Biochemist: The target is the carrier domain of the highly reducing polyketide synthase xilA from Penicillium rubens: ETVTFVTDAIRTTVAGMLFIDPSVVKENHTVVDHGIDSLLAAEFRTWLNSSFGKNISMLKLMDARSSIGSIAQVIVEEA

The starting antibody Fv, with its heavy chain (HC) and light chain (LC) each numbered sequentially, is: VH: QVQLVQSGSEVKKPGASVKVSCKASGYTFIYYAISWVRQAPGQGLEWMGWIAQRNGNKKYGNNLQGRVTVTTDTSTATAYMEVRSLTSDDTAVYYCARIRKFFFESKLAVWGQGTLVTVSS VL: DVVMTQSPLSLPVTLGQPASISCRSSQSLLDSFGNDSLNWFQQRPGQSPRRLIYKASNRDSGVPDRFSGSGSGTTFTLKISRVEAEDVGIYYCMQFLQLTLTFGQGTKVEIK

Structure prediction before any mutation:
């Protein structure tokens, strides 16, 4: 699994959760920046676990420094 | 339990408009979208469009000629679909169905009971 | 736009015998996770559609195991291993790959 593959999967999933075009989901922005609230973030966390087998904490997902790209990097590096 | 309950049947004259309601219950309305599908007598299912409750984003089917408007009222957990400039070809049962918020994984598992709209002179 | 084509459009069957319905799409329905963006629906006379199969091969809760879905990419099949009287109705495939939905024309299953 490459960082590019995981990043694109995350962008597509976030877009689906928000009913927006994937092209407007920026990898250098957080999920919160795109409009994911704490309830949607909990579902996103569940999807990350079921899709990649990784448990990313809610604190990390909601952190202002945790861009989509950085979350993808964590998933690939901890494989 | 999750339910979608639609407004009652309607009889309309050509040229009129019709607005069908779809009231949702048993779930958190704003995290989902509602899709509208119609079925003319003896015909197949035709997707009309969907509207996302949270942000108002919507998409329409290509064959609707701009005559359809979908809207939502989050305070009443109700979605609406309006067809303008009705012709006899618009006689159909109109269904609402729920799209899950998560990448359409459970697309159209929950349907309303249908609303018959008859257009006759 | 994705075009969905079902065959046959009319399928008279004998009770207890198998039935098979085909659905083809004008483009691949595989997503980036290897899941096919295709659902099957059953509509009994006078009723709303009921989802039977999601993501090509997964049976919905409460759907009898005589129903199965198979196929990938552009070609999909719904099978009923032993047709029962309650299976009469119209069956639709539906694609959902790109934020639009497209149904096949429907296949009417009748007992002959």
């Amino acid at each position: 699994e490459t960082v590019t593959f995981v990043t694109d999967a995350i962008r597509t999933t976030v877009a689906g959760m928000l009913f927006i075009d994937p092209s407007v989901v920026k990898e250098n922005h957080t999920v919160v920046d795109h409009g994911i609230d704490s309830l949607l973030a909990a579902e996103f966390r569940t999807w990350l676990n079921s899709s990649f087998g990784k448990n990313i904490s809610m604190l990390k997902l909601m952190d202002a420094r945790s861009s989509i790209g950085s979350i993808a990097q964590v998933i690939v590096e901890e494989a | 339990q999750v339910q979608l309950v639609q407004s009652g049947s309607e009889v309309k004259k050509p040229g009129a408009s019709v607005k069908v309601s779809c009231k949702a219950s048993g779930y958190t309305f704003i995290y989902y979208a509602i899709s509208w599908v119609r079925q003319a007598p003896g015909q197949g299912l035709e997707w009309m469009g969907w509207i996302a409750q949270r942000n108002g984003n919507k998409k329409y089917g290509n064959n609707l000629q701009g005559r359809v408007t979908v809207t939502t009222d989050t305070s009443t957990a109700t979605a609406y679909m309006e067809v303008r400039s009705l012709t006899s070809d618009d006689t159909a049962v109109y269904y609402c169905a729920r799209i899950r918020k998560f990448f359409f994984e459970s697309k159209l598992a929950v349907w309303g009971q249908g609303t018959l709209v008859t257009v006759s002179s | 736009d994705v075009v969905m084509t079902q065959s046959p459009l009319s399928l008279p069957v004998t009770l207890g015998q198998p039935a098979s319905i085909s659905c083809r799409s004008s483009q691949s329905l595989l997503d980036s996770f290897g899941n096919d963006s295709l659902n099957w629906f059953q509509q009994r006379p006078g009723q709303s559609p009921r989802r039977l199969i999601y993501k090509a091969s997964n049976r919905d809760s409460g759907v009898p195991d005589r129903f199965s879905g198979s196929g990938s990419g552009t070609t999909f099949t719904l099978k009923i291993s032993r047709v029962e009287a309650e299976d009469v109705g119209i069956y639709y495939c539906m694609q959902f790959l790109q934020l639009t939905l497209t149904f096949g024309q429907g296949t009417k299953v009748e007992i002959k």

Structural biologist: Nothing here is measured in a lab; structures and effects alike are computed predictions.

Biochemist: What does HC p.Glu105Pro do?

Structural biologist: It scores level with the starting design, which stays the parent. Neither glutamate nor proline makes a lasting target contact from this spot in CDR-H3.

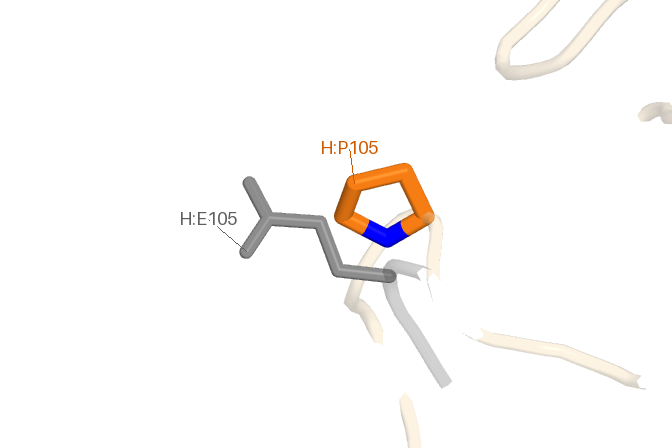
HC p.Glu105Pro, with the old side chain gray and the new one orange; target residues, blue in other close-ups, are too distant to appear. Here and below, any dashes link polar atoms that lie close in one sampled model; the discussion ignores those that don't recur across predictions.

Biochemist: And HC p.Phe103Leu, in the same loop?

Structural biologist: The calculation is indifferent. Phenylalanine only grazes target Thr12 and Met17, whereas leucine rests against target Trp47. That hydrophobic contact brings no net advantage, so the parent stays.

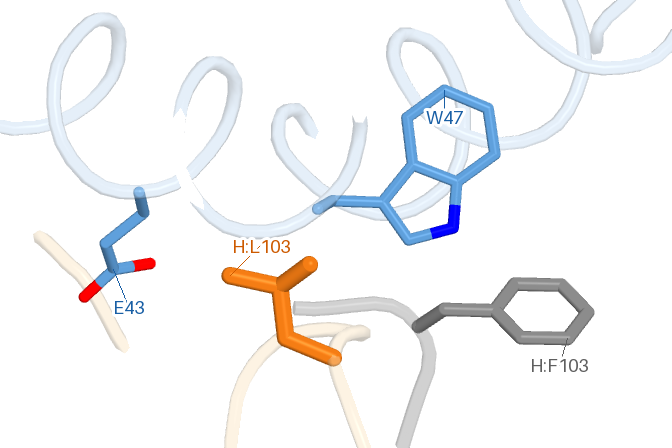
HC p.Phe103Leu near target Glu43 and Trp47, with the old binder laid onto the new pose.

Biochemist: What about HC p.Arg54Phe + HC p.Ile99Leu?

Structural biologist: Predicted binding is about unchanged, and neither is kept. HC Arg54 gives up its salt bridge to target Asp37, and the phenylalanine lies against target Leu18, Gly35, Asp37 and Leu40. Either residue at HC 99 meets target Phe19, while HC Phe102 picks up target Glu43. The added packing may offset the lost charge pair.

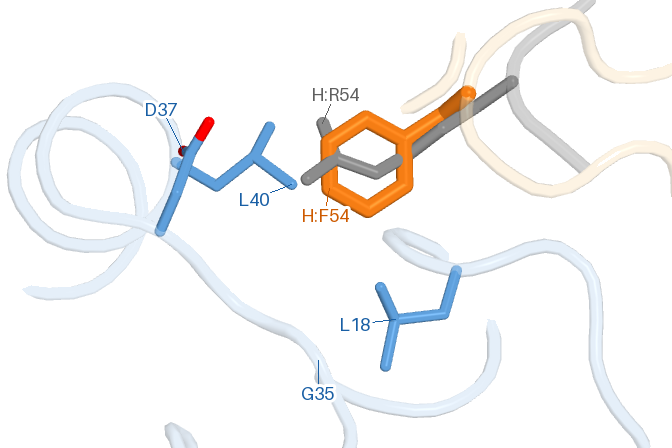
HC p.Arg54Phe with target Leu18, Gly35, Asp37 and Leu40.

Biochemist: How does HC p.Phe102His fare?

Structural biologist: It is computed to be neutral and is not adopted. Phenylalanine contacts target Thr13 and Met17; the more polar histidine keeps Met17 and exchanges Thr13 for Glu43, apparently an even trade.

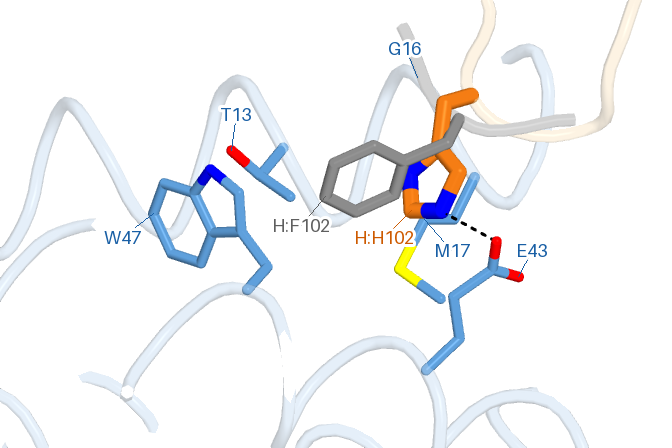
HC p.Phe102His among target Thr13, Gly16, Met17, Glu43 and Trp47.

Biochemist: In CDR-H2, what comes of HC p.Ala52Trp + HC p.Asn57Ser?

Structural biologist: A predicted loss, so the parent stands. There, HC Ala52 sits against target Phe19, and HC Asn57 hydrogen-bonds to that residue's backbone. The mutant cannot be placed reliably on the target. Tryptophan may crowd Phe19, or serine may be too short for the bond, but I cannot separate the two.

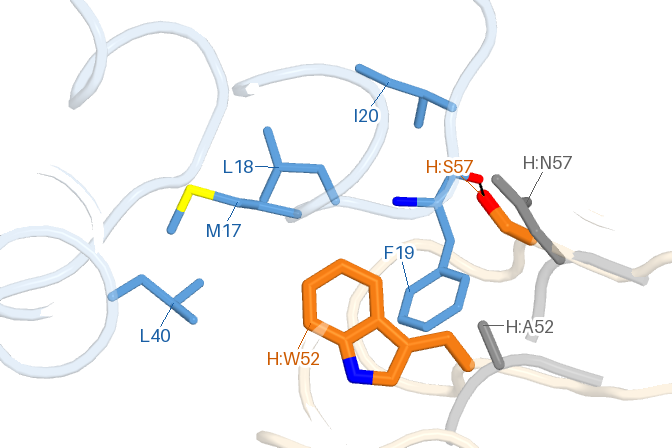
HC p.Ala52Trp + HC p.Asn57Ser with target Met17, Leu18, Phe19, Ile20 and Leu40.

Biochemist: And HC p.Asn55Trp + HC p.Phe103Thr?

Structural biologist: The calculation disfavors this pair, and it is dropped. In the parent, HC Asn55 hydrogen-bonds to the backbone of target Leu18, while HC Phe103 just brushes target Thr12 and Met17. The mutant's pose is too uncertain to read. Replacing a small hydrogen-bonding amide with a bulky ring is a plausible cause, though the threonine could contribute.

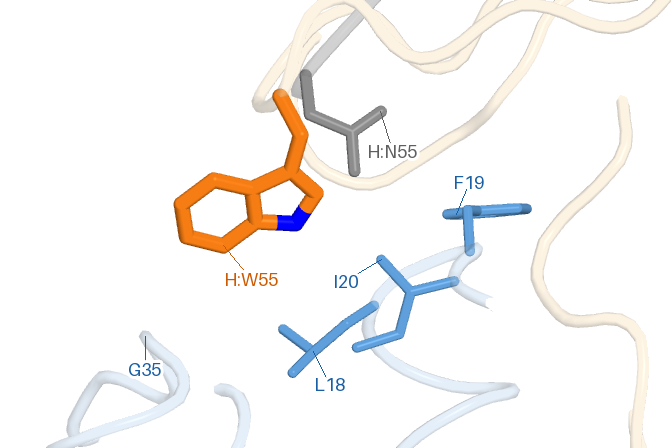
HC p.Asn55Trp with target Leu18, Phe19, Ile20 and Gly35.

Biochemist: What happens with HC p.Lys101Trp?

Structural biologist: It is predicted to strengthen binding and becomes the parent. Lysine lies along target Leu40 and Glu43, forming a salt bridge with the latter. Tryptophan instead settles against target Gly16 and Phe19. Glycine leaves the helix surface exposed, so covering it and the nearby phenylalanine with a flat ring probably outweighs the salt bridge.

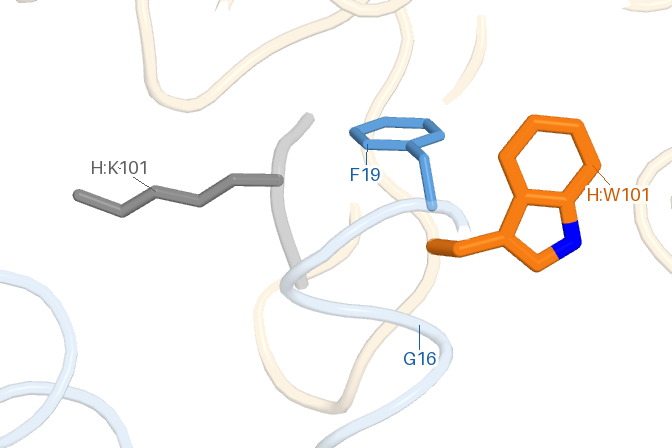
HC p.Lys101Trp beside target Gly16 and Phe19, with the old binder laid onto the new pose.

Biochemist: From there, what about HC p.Tyr31Lys + HC p.Trp101Thr?

Structural biologist: That mutant scores below the parent and is set aside. HC Tyr31 hydrogen-bonds to target Asp37 and leans on Asp37, Leu39 and Leu40; lysine retains only Leu39. Threonine at HC 101 keeps target Phe19 but loses Gly16, and HC Phe102 loses target Thr13. Both mutations remove aromatic surface, and either could be responsible.

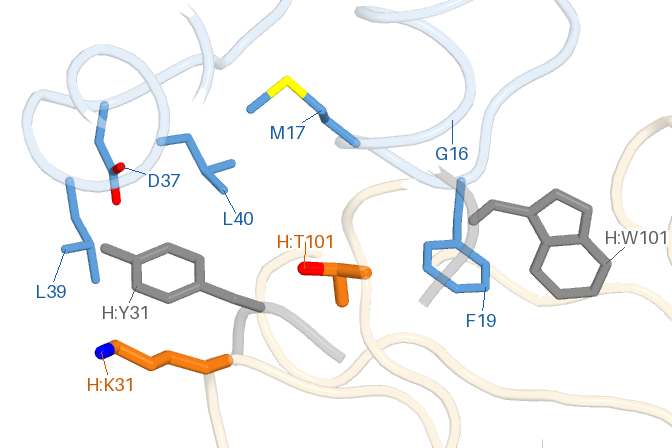
HC p.Tyr31Lys + HC p.Trp101Thr with target Gly16, Phe19, Asp37, Leu39 and Leu40.

Biochemist: What is the effect of HC p.Tyr32Phe?

Structural biologist: No appreciable change is predicted, so the parent remains. With or without its hydroxyl, this CDR-H1 ring only skims target Phe19.

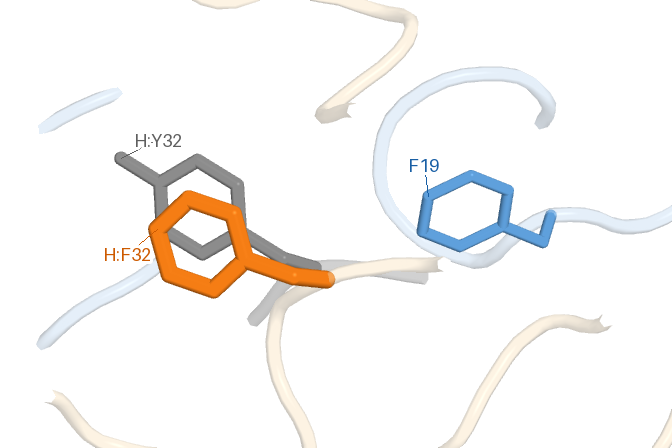
HC p.Tyr32Phe near target Phe19.

Biochemist: And HC p.Asn55Tyr + LC p.Leu99Pro?

Structural biologist: It is computed to be unfavorable, and neither carries forward. The parent has the bond from HC Asn55 to the target Leu18 backbone and a glancing contact from LC Leu99 to target Ile20. No dependable pose emerges for the mutant. That echoes the earlier large ring at HC 55, although proline might also distort CDR-L3.

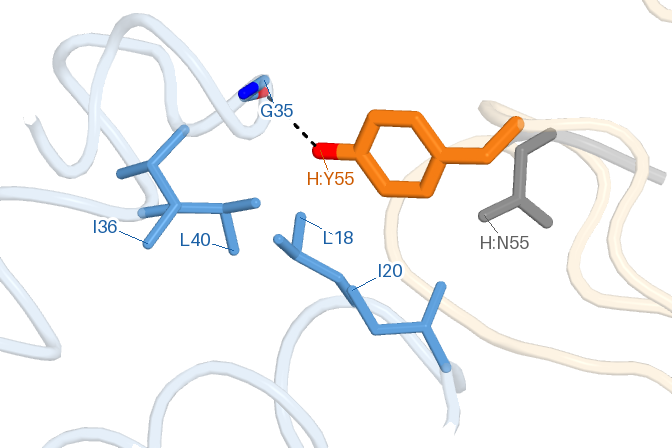
HC p.Asn55Tyr with target Leu18, Ile20, Gly35, Ile36 and Leu40.

Biochemist: How about HC p.Tyr32Phe + LC p.Leu99Tyr?

Structural biologist: A predicted gain, and both enter the parent. HC Phe32 still skims target Phe19. LC Tyr99 lightly touches target Ala15, Gly16 and Ile20, where leucine reaches only Ile20. Elsewhere, HC Asn55 adds a hydrogen bond to the target Phe19 backbone, and HC Phe102 gains target Trp47. Since HC p.Tyr32Phe alone is neutral, the LC tyrosine is the likely driver, perhaps by adjusting how the loops sit.

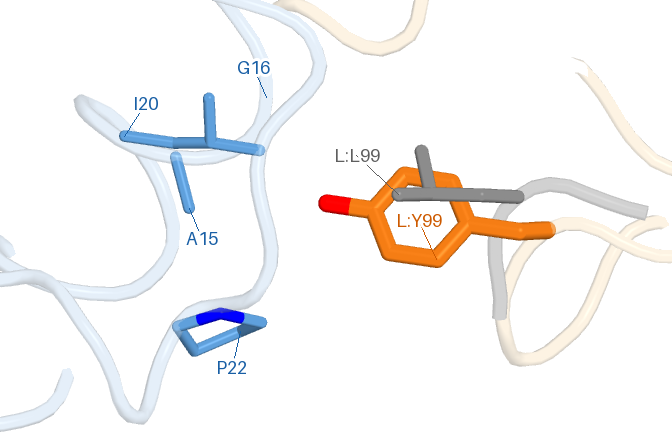
LC p.Leu99Tyr with target Ala15, Gly16, Ile20 and Pro22.

Biochemist: What does HC p.Asn55Ser + LC p.Tyr99Phe do?

Structural biologist: It is predicted to weaken binding, so the parent is retained. Serine stays near target Leu18 and Phe19 but lacks asparagine's bonds to their backbone, and HC Arg54 loses contact with Leu18. LC Phe99 presses more closely on target Gly16 than tyrosine does. I suspect serine is too short, but the missing tyrosine hydroxyl may matter too.

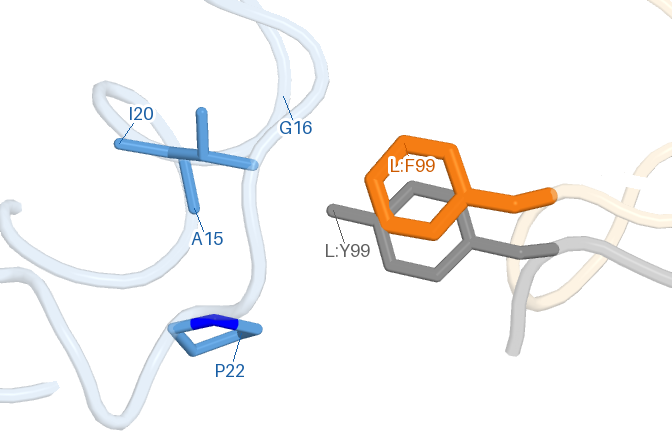
LC p.Tyr99Phe with target Ala15, Gly16, Ile20 and Pro22.

Biochemist: And HC p.Phe29Asp + LC p.Tyr99Leu?

Structural biologist: This scores below the parent and is discarded. Leucine trades tyrosine's light contacts for target Phe19. HC Ile99 gains target Phe19, HC Phe103 gains target Thr46, and HC Trp101 moves from target Phe19 to Met17. HC Asn55 loses its bond to the Phe19 backbone, and HC Arg54 loses target Leu18. Neither residue at HC 29 steadily touches the target, but phenylalanine there usually anchors CDR-H1 internally, so a charge could unsettle the loop. Either mutation might cause the rearrangement.

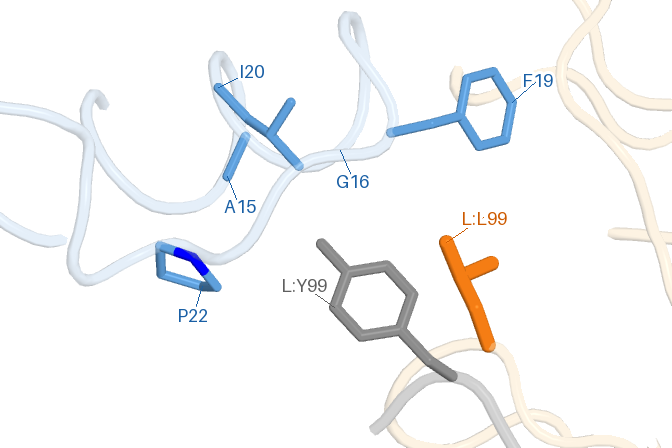
LC p.Tyr99Leu with target Ala15, Gly16, Phe19, Ile20 and Pro22.

Biochemist: What about HC p.Trp101Phe + LC p.Ser32Ile?

Structural biologist: The calculation favors it, making it the new parent. Tryptophan by now contacts only target Phe19, whereas phenylalanine covers both Gly16 and Phe19. In CDR-L1, serine scarcely reaches target Phe5, while isoleucine nestles against target Ala9 and Thr12. Both seem to fit nonpolar surface to the target, and neither can be credited alone.

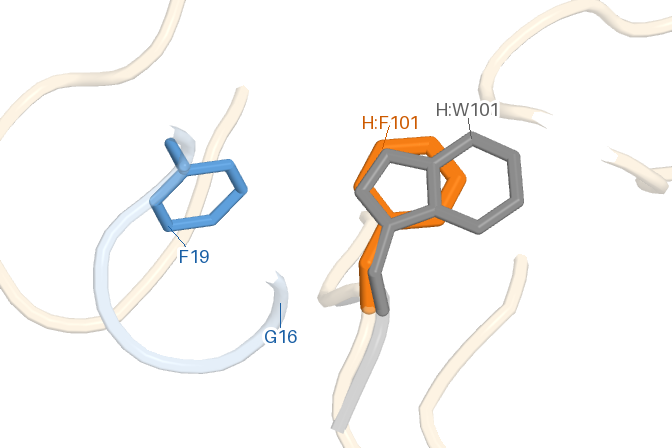
HC p.Trp101Phe beside target Gly16 and Phe19.

Biochemist: How does HC p.Thr28Leu + LC p.Phe96Ile compare?

Structural biologist: It scores above the parent and replaces it. Threonine has no persistent target contact, and leucine just brushes target Leu39. Neither residue at LC 96 engages the target. These contacts do little to explain the result.

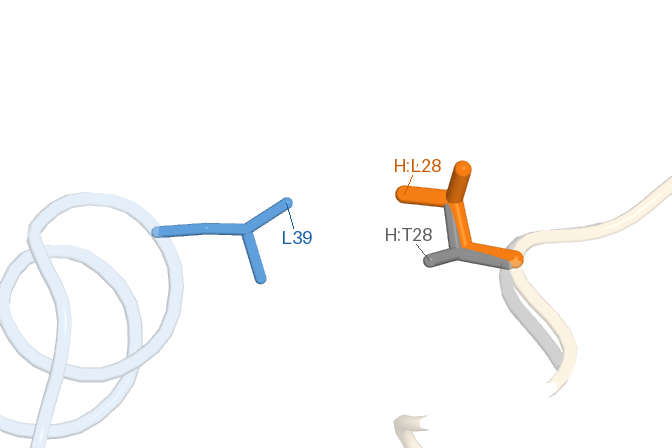
HC p.Thr28Leu near target Leu39.

Biochemist: And HC p.Glu105Pro + LC p.Phe33Asn?

Structural biologist: A predicted loss, leaving the parent in place. LC Phe33 lies against target Ala9, Trp47, Ser51 and Phe52, a largely hydrophobic patch, whereas asparagine only grazes Trp47. HC 105 still makes no steady contact, though HC Phe103 loses target Glu43. The proline is neutral in the starting design, which points toward the lost ring as the cause.

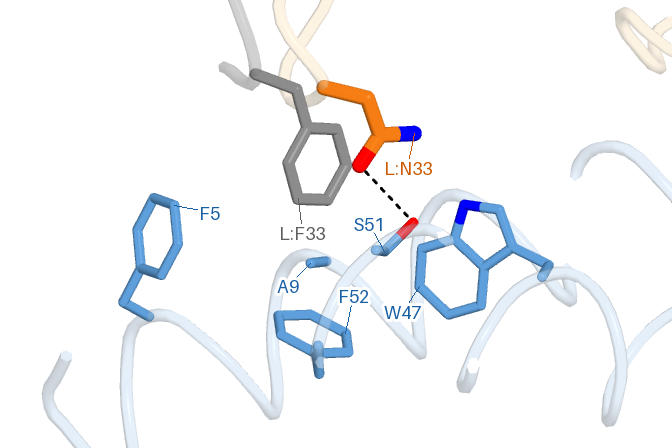
LC p.Phe33Asn with target Phe5, Ala9, Trp47, Ser51 and Phe52.

Biochemist: What comes of LC p.Phe33Asn + LC p.Gln98Asp?

Structural biologist: It is computed to be unfavorable and is not kept. Here asparagine touches and hydrogen-bonds to target Ser51, but gives up phenylalanine's contacts with Ala9, Trp47 and Phe52. Neither residue at LC 98 holds a target contact. Both mutants with LC Asn33 fall short, suggesting that a small polar group cannot replace the ring.

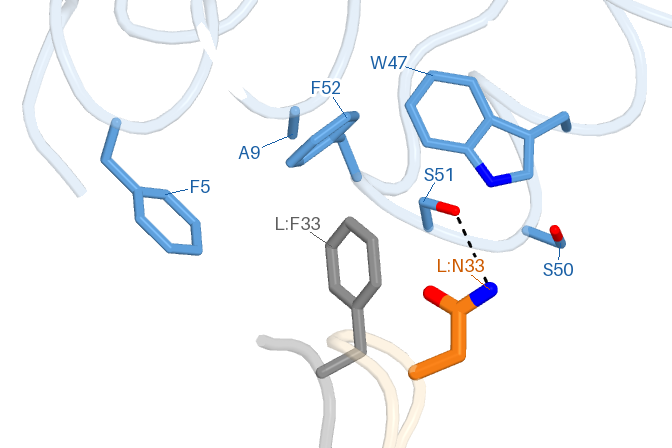
LC p.Phe33Asn with target Phe5, Ala9, Trp47, Ser50, Ser51 and Phe52.

Biochemist: Which design comes out best overall?

Structural biologist: The one carrying HC p.Thr28Leu + HC p.Tyr32Phe + HC p.Lys101Phe + LC p.Ser32Ile + LC p.Phe96Ile + LC p.Leu99Tyr. It scores far above the start, with a confidently predicted interface.

Its sequence is: VH: QVQLVQSGSEVKKPGASVKVSCKASGYLFIYFAISWVRQAPGQGLEWMGWIAQRNGNKKYGNNLQGRVTVTTDTSTATAYMEVRSLTSDDTAVYYCARIRFFFFESKLAVWGQGTLVTVSS VL: DVVMTQSPLSLPVTLGQPASISCRSSQSLLDIFGNDSLNWFQQRPGQSPRRLIYKASNRDSGVPDRFSGSGSGTTFTLKISRVEAEDVGIYYCMQILQYTLTFGQGTKVEIK

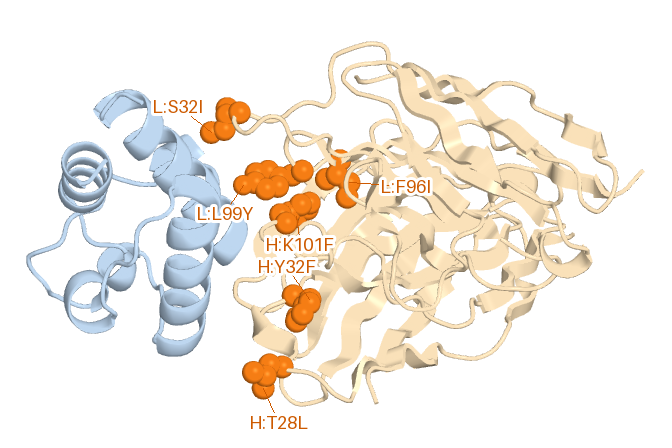
The whole final complex, with the target pale blue, the binder pale orange and side chains that differ from the start as orange spheres.

Biochemist: So what does this target want from a binder?

Structural biologist: The predictions favor surrounding target Phe19 with small residues, HC Ala33 and Ala52, and an aromatic ring at HC 101, while HC Asn55 and Asn57 hydrogen-bond to the target backbone at Leu18 and Phe19. Nearby, tyrosine is the preferred residue tried at LC 99, despite its light contacts.

They also favor hydrophobic cover for the target's helices: HC Phe102 on Thr13, Met17, Glu43 and Trp47, LC Ile32 on Phe5 and Ala9, and LC Phe33 on Ala9, Trp47, Ser51 and Phe52. In the final model, target Asp37 pairs with HC Tyr31 and Arg54, and target Glu43 with HC Arg100, although the mutants at HC 54 and 101 suggest that packing can stand in for a salt bridge.

What to avoid is less certain, because it all comes from paired mutations. The predictions lean against bulk at HC 52, large rings or serine at HC 55, a charge at HC 29, and polar, nonaromatic replacements for the rings at HC 31, HC 101 and LC 33.